Reading Substitutions in a Nanobody Against a Bacterial VOC Family Protein

An isoleucine on a helix, surrounded by several binder side chains, lies at the heart of this site on a bacterial VOC family protein. The binder is a nanobody, numbered sequentially along its chain rather than by an antibody scheme. All structures and binding effects here are a prediction model's plausible guesses, not measurements.

Target sequence: MHDRMEQIIGDYRGFFAAQLEDLWDAGFGISPMPVSHLAYRTATWEEYLKTRTALEALAVANVENVWRGRPISKILLKEPLKLDADHETSLIELIPPVHLFDYPMGLEHVGFVVGKGFADFCDIHKHLFSYAQDMGPHCQPHLVVFRSGYTVKFYERSLHDVVVREGRTFDGFYHAPWQEAV

Starting nanobody: QVQLVESGGGVVQPGRSLRLSCAASGSTDDIYIEGWYRQAPGKQRELVASIYVRNGRTNYADSVKGRFTISRDNSKNTMYLQMNSLKPEDTAVYYCYALYLNRDGRDDLEFRGYWGQGTQVTVSS

Here is the predicted structure of the unmutated complex.
Amino acid sequence: MHDRMEQIIGDYRGFFAAQLEDLWDAGFGISPMPVSHLAYRTATWEEYLKTRTALEALAVANVENVWRGRPISKILLKEPLKLDADHETSLIELIPPVHLFDYPMGLEHVGFVVGKGFADFCDIHKHLFSYAQDMGPHCQPHLVVFRSGYTVKFYERSLHDVVVREGRTFDGFYHAPWQEAV
Amino acid sequence: QVQLVESGGGVVQPGRSLRLSCAASGSTDDIYIEGWYRQAPGKQRELVASIYVRNGRTNYADSVKGRFTISRDNSKNTMYLQMNSLKPEDTAVYYCYALYLNRDGRDDLEFRGYWGQGTQVTVSS
């Protein structure tokens, strides 16, 4: 798993360590929070299709949905990806163009799960967040945007749980209909 | 359960200093982050400063940066707010707040907030 995943998405352990350093430098304390997912951005539609195929070979499911005019994959891996001694995730969010900001391509953000008391957590950390998103009643993450262009997101619940609560299941590979204009 | 008791409020002239204290009792080992909020008459309660209990990292509202310093004495479970160069707009009830992390049932995290009763700070000639 590790060597194959590095071939597809690169040094994800190094990426995760860098995300924790950025959080520390931004003023967040030690986090006990589980990881919801890693997000990977592709520069082209062709790269998205290639990367989706490669990741799905290591996965049990993919739930694609159309968001802002393109499909976004939520890929559930066969085995958890070990990020460090205390963190792992089984979920990869794969994001094709069009990207709304000048994001880095490749691994771009980690999502952390805060859990119960999310509103209280967000309120006492409000000076540290760049903004919040409203992606539906079950998905309102708060973001830190770093000077490097990378982000970290904080969720009440994992993106896996969001997908299930929205009525989808991770029981197969479901690609959203998508056609480019001629 | 966590109980929080503030002290050190009072009436002072502009430019002077006050030091607020917040003593925590109960299950204090599970406090994740503490903070000071304030509420002026007719206004919403606002976060002034926060401190992570475990590593001591601090954050401040822009309106108090450079004038206020939050600190914690972990041996006494007591948080402090040193308020220097006080201005009339600092007049408010100051509340101690603790965000407690409940770890009952290993895999479930629950954050829960606890408030002190408040202490009045009045800055006037």
């Amino acid at each position: 798993m590790h060597d194959r995943m590095e071939q597809i998405i690169g040094d994800y352990r190094g990426f995760f360590a860098a995300q924790l350093e950025d959080l520390w430098d931004a003023g967040f304390g030690i986090s006990p929070m589980p990881v919801s997912h890693l997000a990977y951005r592709t520069a082209t539609w062709e790269e998205y299709l290639k990367t989706r195929t490669a990741l799905e070979a290591l996965a049990v499911a993919n739930v694609e949905n159309v968001w802002r005019g393109r499909p976004i994959s939520k890929i559930l891996l066969k085995e958890p990806l070990k990020l460090d001694a205390d963190h792992e995730t089984s979920l990869i969010e794969l994001i094709p163009p069009v990207h709304l900001f000048d994001y880095p391509m490749g691994l771009e953000h980690v999502g952390f799960v805060v859990g119960k008391g999310f509103a209280d957590f967000c309120d006492i950390h409000k000076h540290l967040f760049s903004y919040a998103q409203d992606m539906g009643p079950h998905c309102q993450p708060h973001l830190v945007v770093f000077r490097s262009g990378y982000t970290v997101k904080f969720y009440e619940r994992s993106l896996h749980d969001v997908v299930v609560r929205e009525g989808r299941t991770f029981d197969g590979f479901y690609h959203a209909p998508w056609q480019e204009a001629v | 359960q966590v109980q929080l008791v503030e002290s050190g409020g009072g009436v002072v002239q502009p430019g002077r200093s006050l030091r607020l204290s917040c003593a925590a009792s109960g299950s204090t080992d599970d406090i994740y982050i503490e903070g000071w909020y304030r509420q002026a008459p007719g206004k919403q309660r606002e976060l002034v400063a926060s401190i992570y209990v475990r590593n001591g990292r601090t954050n401040y509202a822009d309106s108090v940066k450079g004038r206020f310093t939050i600190s914690r004495d972990n041996s006494k479970n007591t948080m402090y707010l040193q308020m220097n160069s006080l201005k009339p707009e600092d007049t408010a009830v100051y509340y101690c707040y603790a965000l407690y992390l409940n770890r009952d049932g290993r895999d479930d995290l629950e954050f829960r907030g606890y408030w002190g009763q408040g202490t009045q700070v009045t800055v006037s000639s």

The site combines the target helix carrying Ile124, a stretch from Trp24 to Pro34, and a loop around Lys116. Each mutant is compared with the reference, the best design so far, which is initially the starting nanobody. Substitutions are always in the binder.

Q: What happens with tryptophan in place of Tyr32 (CDR1), leucine in place of Asn55 (CDR2) and tryptophan in place of Leu109 (CDR3)?

A: Predicted binding is greatly reduced. In the reference these positions touch the target's Pro32, Trp24 and Met33, respectively, and Leu109 makes a backbone hydrogen bond with the target's Lys116. The mutant cannot be placed reliably. The tryptophans may be too bulky, but no single substitution can be blamed.

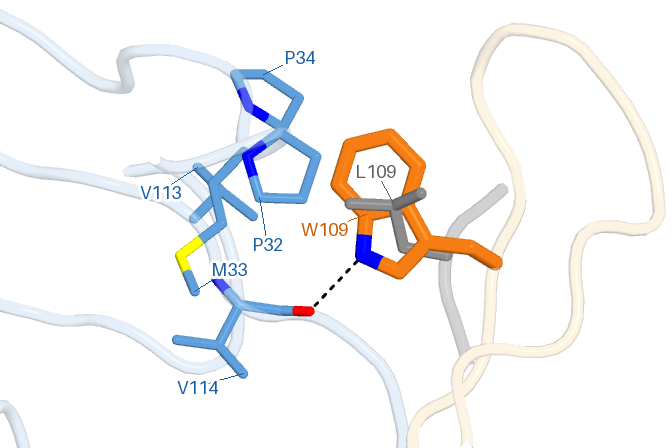
Tryptophan in place of Leu109 near the target's Pro32, Met33 and Pro34, with the old side chain gray, the new one orange and target residues blue. These views use one predicted model apiece and draw its polar contacts as dashes; the description keeps to bonds found in a majority of the models.

Q: What about arginine in place of Leu101 and glutamate in place of Asp108, both in CDR3?

A: The pair is predicted to be advantageous and becomes the reference. Leu101 rested against the target's Pro32, whereas arginine hydrogen-bonds to that residue's backbone. The binder's Asn55 also gains a bond to the target's Gly29 backbone. Neither acid at 108 makes steady contact. Pairing with exposed backbone plausibly helps, although arginine is not tested alone.

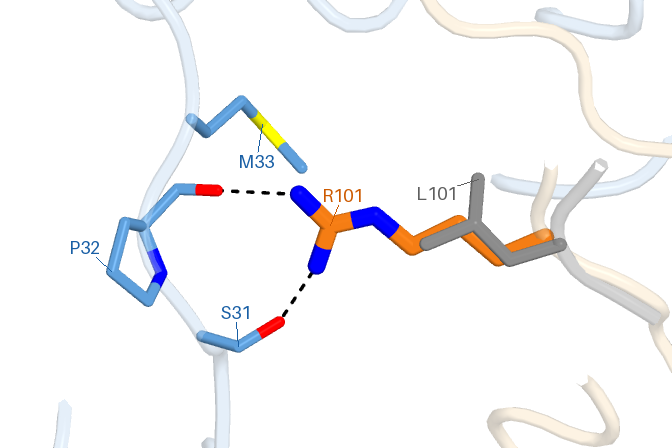
Arginine in place of Leu101 beside the target's Ser31, Pro32 and Met33.

Q: How does the design fare with phenylalanine in place of Tyr52 (CDR2), methionine in place of Asn55 and phenylalanine in place of Arg101?

A: Computed binding goes down sharply. The new side chains still touch the target, but the hydrogen bonds from these positions to its His125, Gly29 and Pro32 all disappear. The binder's Leu47 also loses its backbone bond to the target's His127. Nonpolar contact seems a poor substitute for polar pairing here.

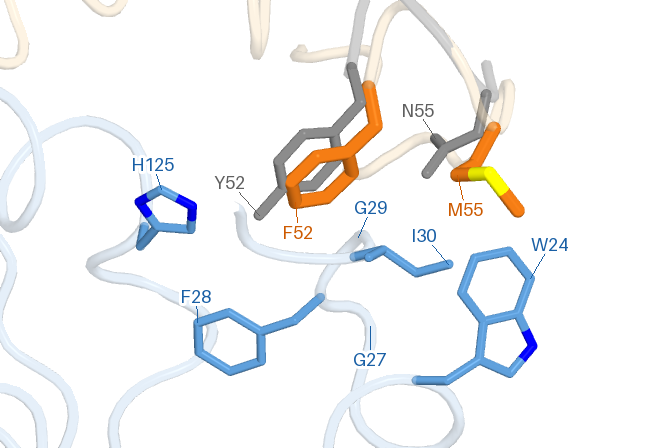
Phenylalanine in place of Tyr52 and methionine in place of Asn55, near the target's Trp24, Phe28, Gly29 and His125.

Q: What follows from aspartate in place of Tyr52 and valine in place of Leu109?

A: A large predicted loss follows, with no dependable model of the complex. Tyr52 lay against the target's Phe28 and Gly29 and bonded to its His125, while Leu109 reached its Met33 and Pro34. Both replacements are shorter and may fail to span those gaps.

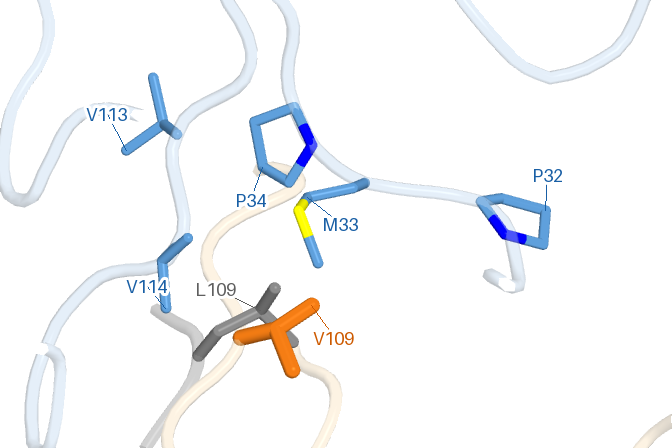
Valine in place of Leu109, laid onto the earlier design's pose near the target's Met33 and Pro34.

Q: What is the effect of phenylalanine in place of Tyr32, methionine in place of Glu34 (CDR1) and phenylalanine in place of Arg57 (CDR2)?

A: The combination is predicted to be very damaging. Tyr32 and Glu34 only grazed the target, while Arg57 touched its Trp24 and Gly27 and bonded to the Trp24 backbone. Every replacement removes a polar group, but without a trustworthy pose the cause stays open.

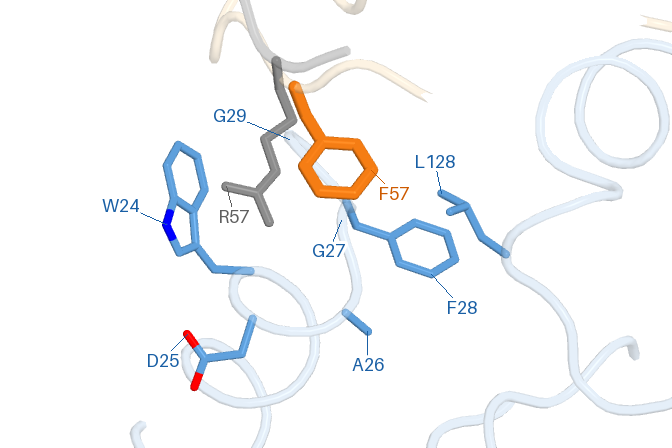
Phenylalanine in place of Arg57, laid onto the earlier design's pose near the target's Trp24 and Gly27.

Q: And lysine in place of Tyr32, arginine in place of Asn55 and lysine in place of Tyr97 (CDR3)?

A: These are predicted to diminish binding greatly. Lys97 forms salt bridges with the target's Asp120 and Asp123 but gives up tyrosine's contact with its Ile124. Arg55 stays against the target's Trp24 without bonding to Gly29, and Lys32 finds no steady partner. The new charge pairs apparently cannot repay what is lost.

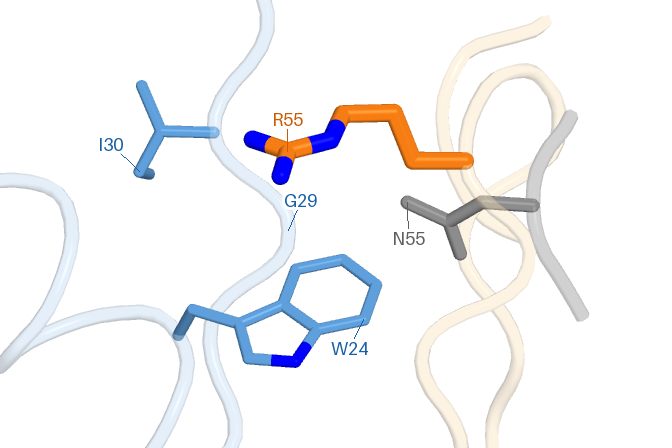
Arginine in place of Asn55 near the target's Trp24, Gly29 and Ile30.

Q: What does glutamate in place of Gly35 (CDR1) do?

A: Predicted binding falls steeply, and the mutant finds no convincing placement. Gly35 just brushed the target's Ile124. Glycine has no side chain, so glutamate probably crowds the spot and brings charge against a hydrophobic surface.

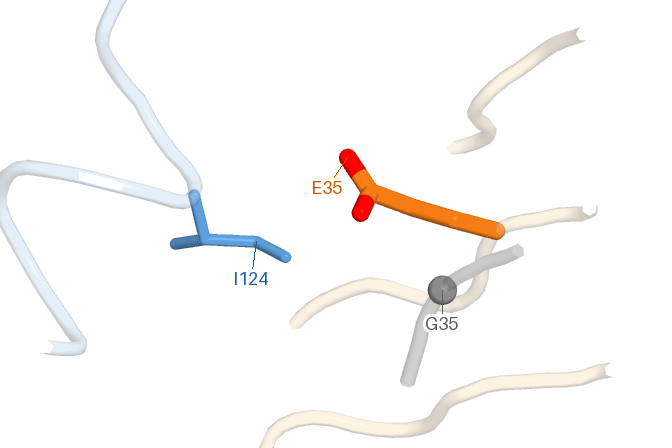
Glutamate in place of Gly35 beside the target's Ile124.

Q: What comes of asparagine in place of Asp30 (CDR1), with isoleucine in place of Arg103 and asparagine in place of Asp104 (both CDR3)?

A: Predicted binding is improved, and this mutant becomes the reference. None of these positions holds a steady target contact before or after, and the binder's Leu109 loses touch with the target's Pro34. The contacts do not explain the gain; altered charge or loop shape might.

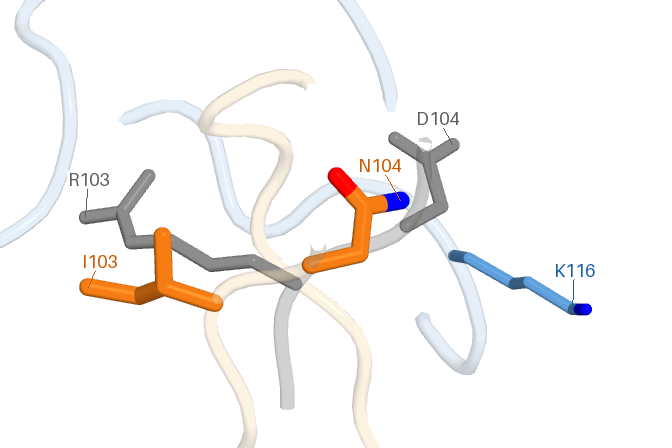
Asparagine in place of Asp104 and isoleucine in place of Arg103, with the target's Lys116.

Q: What happens with threonine in place of Ile33 (CDR1), alanine in place of Tyr52 and glycine in place of Arg101?

A: The result is a large predicted loss. Thr33 keeps contact with the target's Ile124 and His125 and adds a hydrogen bond to the latter. However, Ala52 only skims the target's Gly27, and Gly101 loses the bond to its Pro32. The binder shifts and Leu109 loses its backbone bond with the target's Lys116, suggesting that the larger side chains help hold the pose.

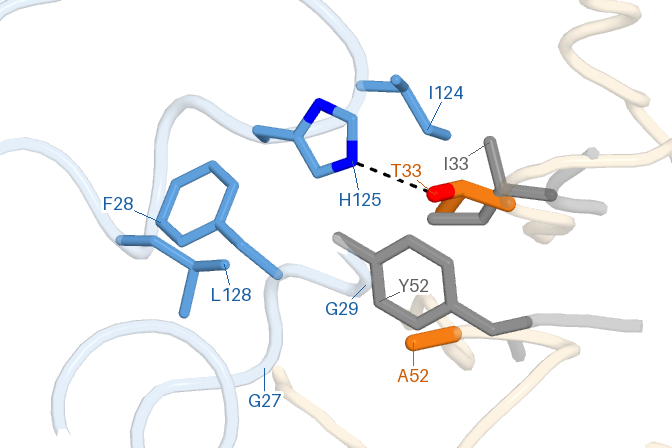
Alanine in place of Tyr52 and threonine in place of Ile33, near the target's Gly27, Ile124 and His125.

Q: How about glycine in place of both Ser50 and Asn59 in CDR2?

A: Computed binding drops far, leaving no credible pose. Ser50 touched the target's Ile124, while Asn59 bonded to its Gly27 backbone and lay against its His127 and Leu128. Glycines remove these side chains and may also loosen the binder's backbone.

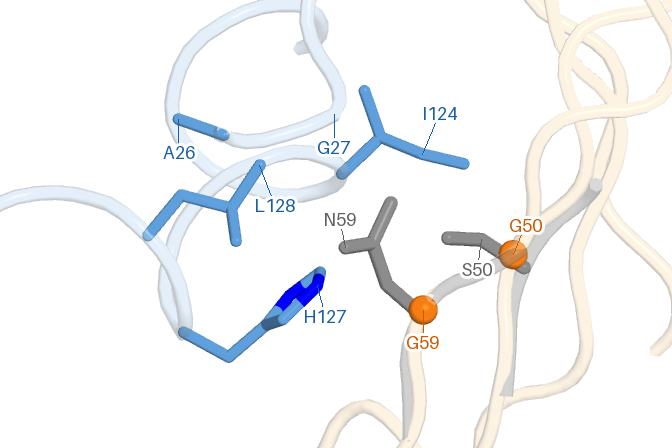
Glycine in place of Asn59 and Ser50, near the target's Gly27, Ile124, His127 and Leu128.

Q: What results from glutamine in place of Tyr52 and lysine in place of Tyr97?

A: The pair is predicted to be strongly damaging. Gln52 bonds to the backbone of the target's Gly27 and Gly29 but loses the ring's packing and the bond to its His125. Lys97 again trades the target's Ile124 for a salt bridge with Asp120. Polar contacts alone do not appear to replace these aromatic rings.

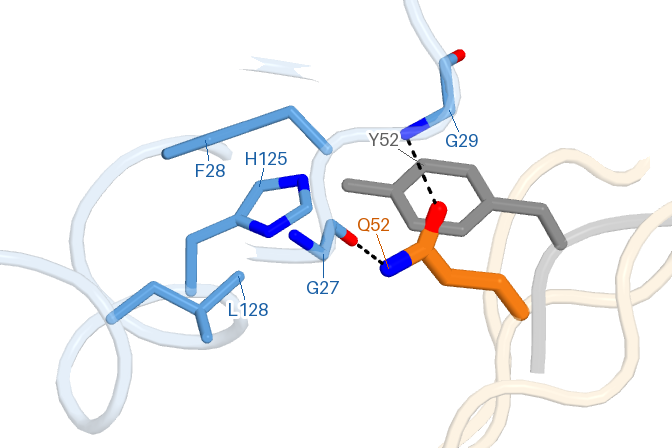
Glutamine in place of Tyr52 near the target's Gly27, Phe28, Gly29 and His125.

Q: What about arginine in place of Asn59?

A: Predicted binding is much reduced. Arginine touches the target's Gly27 and Leu128 but loses the Gly27 backbone bond and the His127 contact. The binder's framework Tyr37 also loses its bond to the target's Asp123. Despite some new contacts elsewhere, the compact amide seems the better fit.

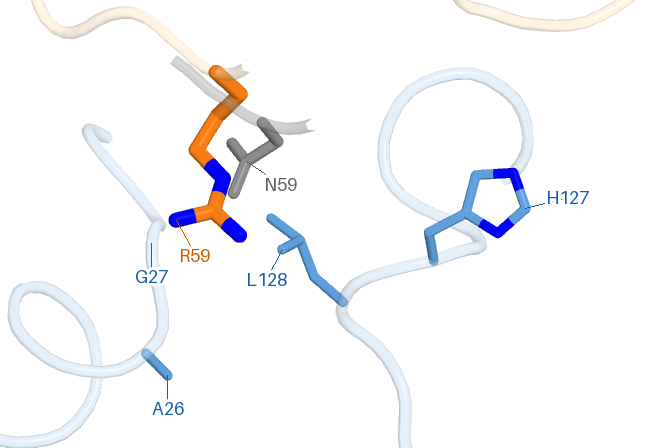
Arginine in place of Asn59 near the target's Gly27, His127 and Leu128.

Q: How does isoleucine in place of Arg57 fare?

A: It is predicted to be tolerated, with about the same binding, and the reference stays. Isoleucine keeps the contacts with the target's Trp24 and Gly27 without the backbone hydrogen bond. That bond looks dispensable, so its loss is an unlikely explanation for the earlier mutant containing Phe57.

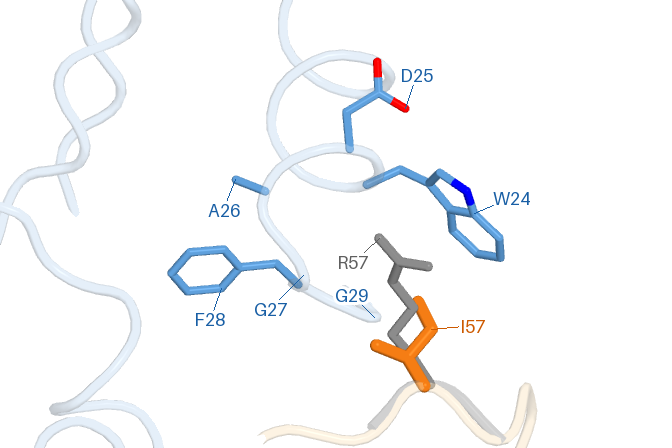
Isoleucine in place of Arg57 beside the target's Trp24 and Gly27.

Q: What does glutamate in place of Tyr52 do?

A: Computed binding goes down a long way, and no reliable pose emerges. Tyrosine covered the target's Phe28 and Gly29 and bonded to its Gly29 backbone and His125. Glutamate lacks the ring and cannot normally donate a hydrogen bond. This lone substitution supports the inference that the position needs both aromatic bulk and a hydroxyl.

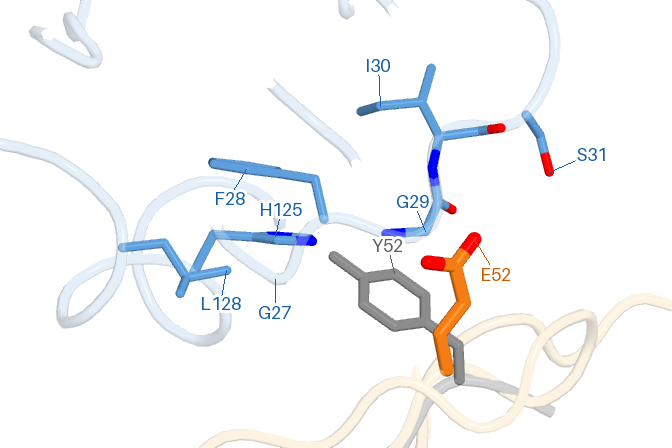
Glutamate in place of Tyr52, laid onto the earlier design's pose near the target's Phe28, Gly29 and His125.

Q: What is the effect of glycine in place of Asp107 (CDR3)?

A: It is predicted to boost binding and is carried into the reference. Neither residue steadily touches the target. Nearby, the binder's Leu109 regains the target's Pro34 and loses its Val114. That exchange hardly explains the gain, which may reflect a more flexible or less acidic loop.

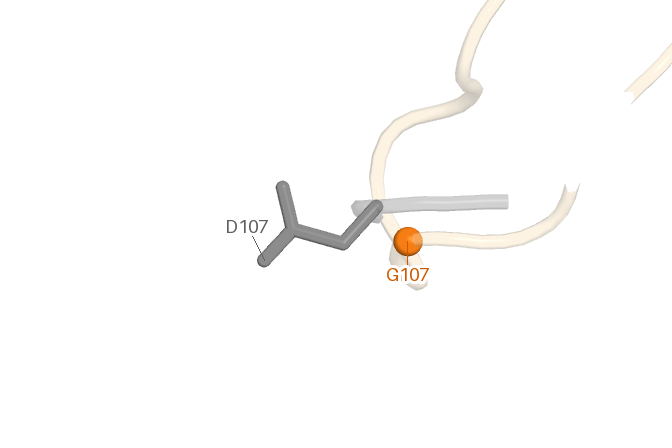
Glycine in place of Asp107, with no target residue close enough to be drawn.

Q: What follows from glutamine in place of Tyr32, arginine in place of Ile33 and leucine in place of Glu110 (CDR3)?

A: Predicted binding is severely reduced, with no believable placement. Tyr32 bonded to the target's Ser31 backbone, Ile33 touched its Ile124, and Glu110 formed a salt bridge with its Lys116. Putting charge beside Ile124 or removing the lysine's partner could each hurt, but the effects cannot be separated.

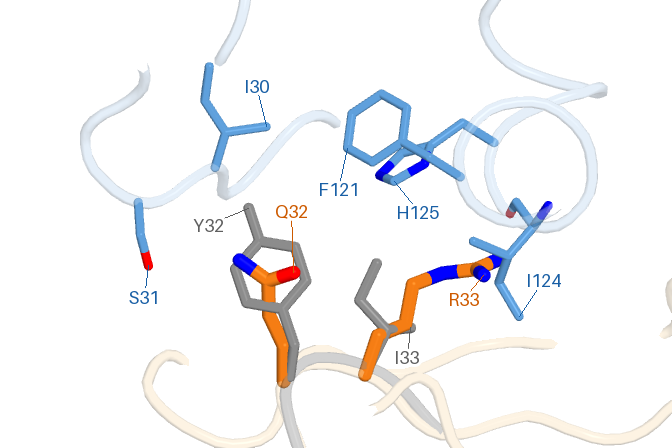
Arginine in place of Ile33 and glutamine in place of Tyr32, laid onto the earlier design's pose near the target's Ser31 and Ile124.

The best design overall is the Gly107 mutant, which also carries Asn30, Arg101, Ile103, Asn104 and Glu108. Its interface is confidently modelled, and its predicted binding is far better than at the start.

Final nanobody: QVQLVESGGGVVQPGRSLRLSCAASGSTDNIYIEGWYRQAPGKQRELVASIYVRNGRTNYADSVKGRFTISRDNSKNTMYLQMNSLKPEDTAVYYCYALYRNINGRGELEFRGYWGQGTQVTVSS

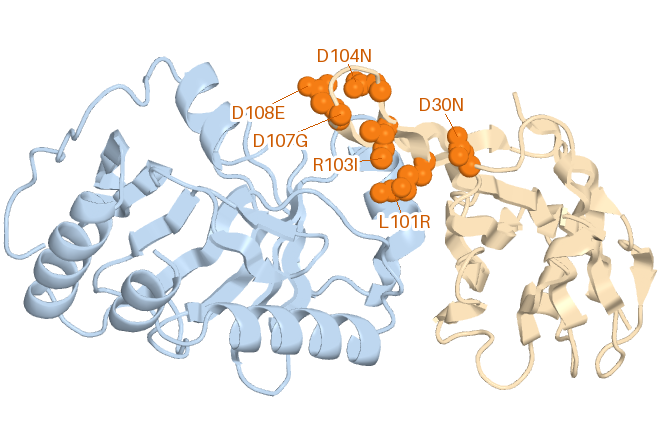
The whole final complex, with the target pale blue, the binder pale orange and side chains that differ from the start as orange spheres.

Against this target, the predictions favor uncharged cover for its Ile124, supplied by the binder's Ile33, Tyr37, Leu47, Ser50 and Tyr97, with glycine kept at 35. Along the target's Gly27 to Pro32 loop, they favor side chains that hydrogen-bond to backbone: the binder's Tyr32, Tyr52, Asn55, Asn59 and Arg101. Tyr52 also supplies a ring and a bond to the target's His125, while binder position 57 accepts arginine or isoleucine against the target's Trp24.

In CDR3, the favored design keeps hydrophobic Leu109 and Phe111, whose backbones pair with the target's Lys116, and acidic Glu110 for that lysine's charge. The predictions argue against replacing Tyr52, putting glutamate at 35 or arginine at 59 and, less certainly, trading Tyr97 for salt bridges. The predicted gains come from mutants that leave the cover over Ile124 intact, alter peripheral loop positions and make the binder's net charge more positive, though charge is not established as the cause.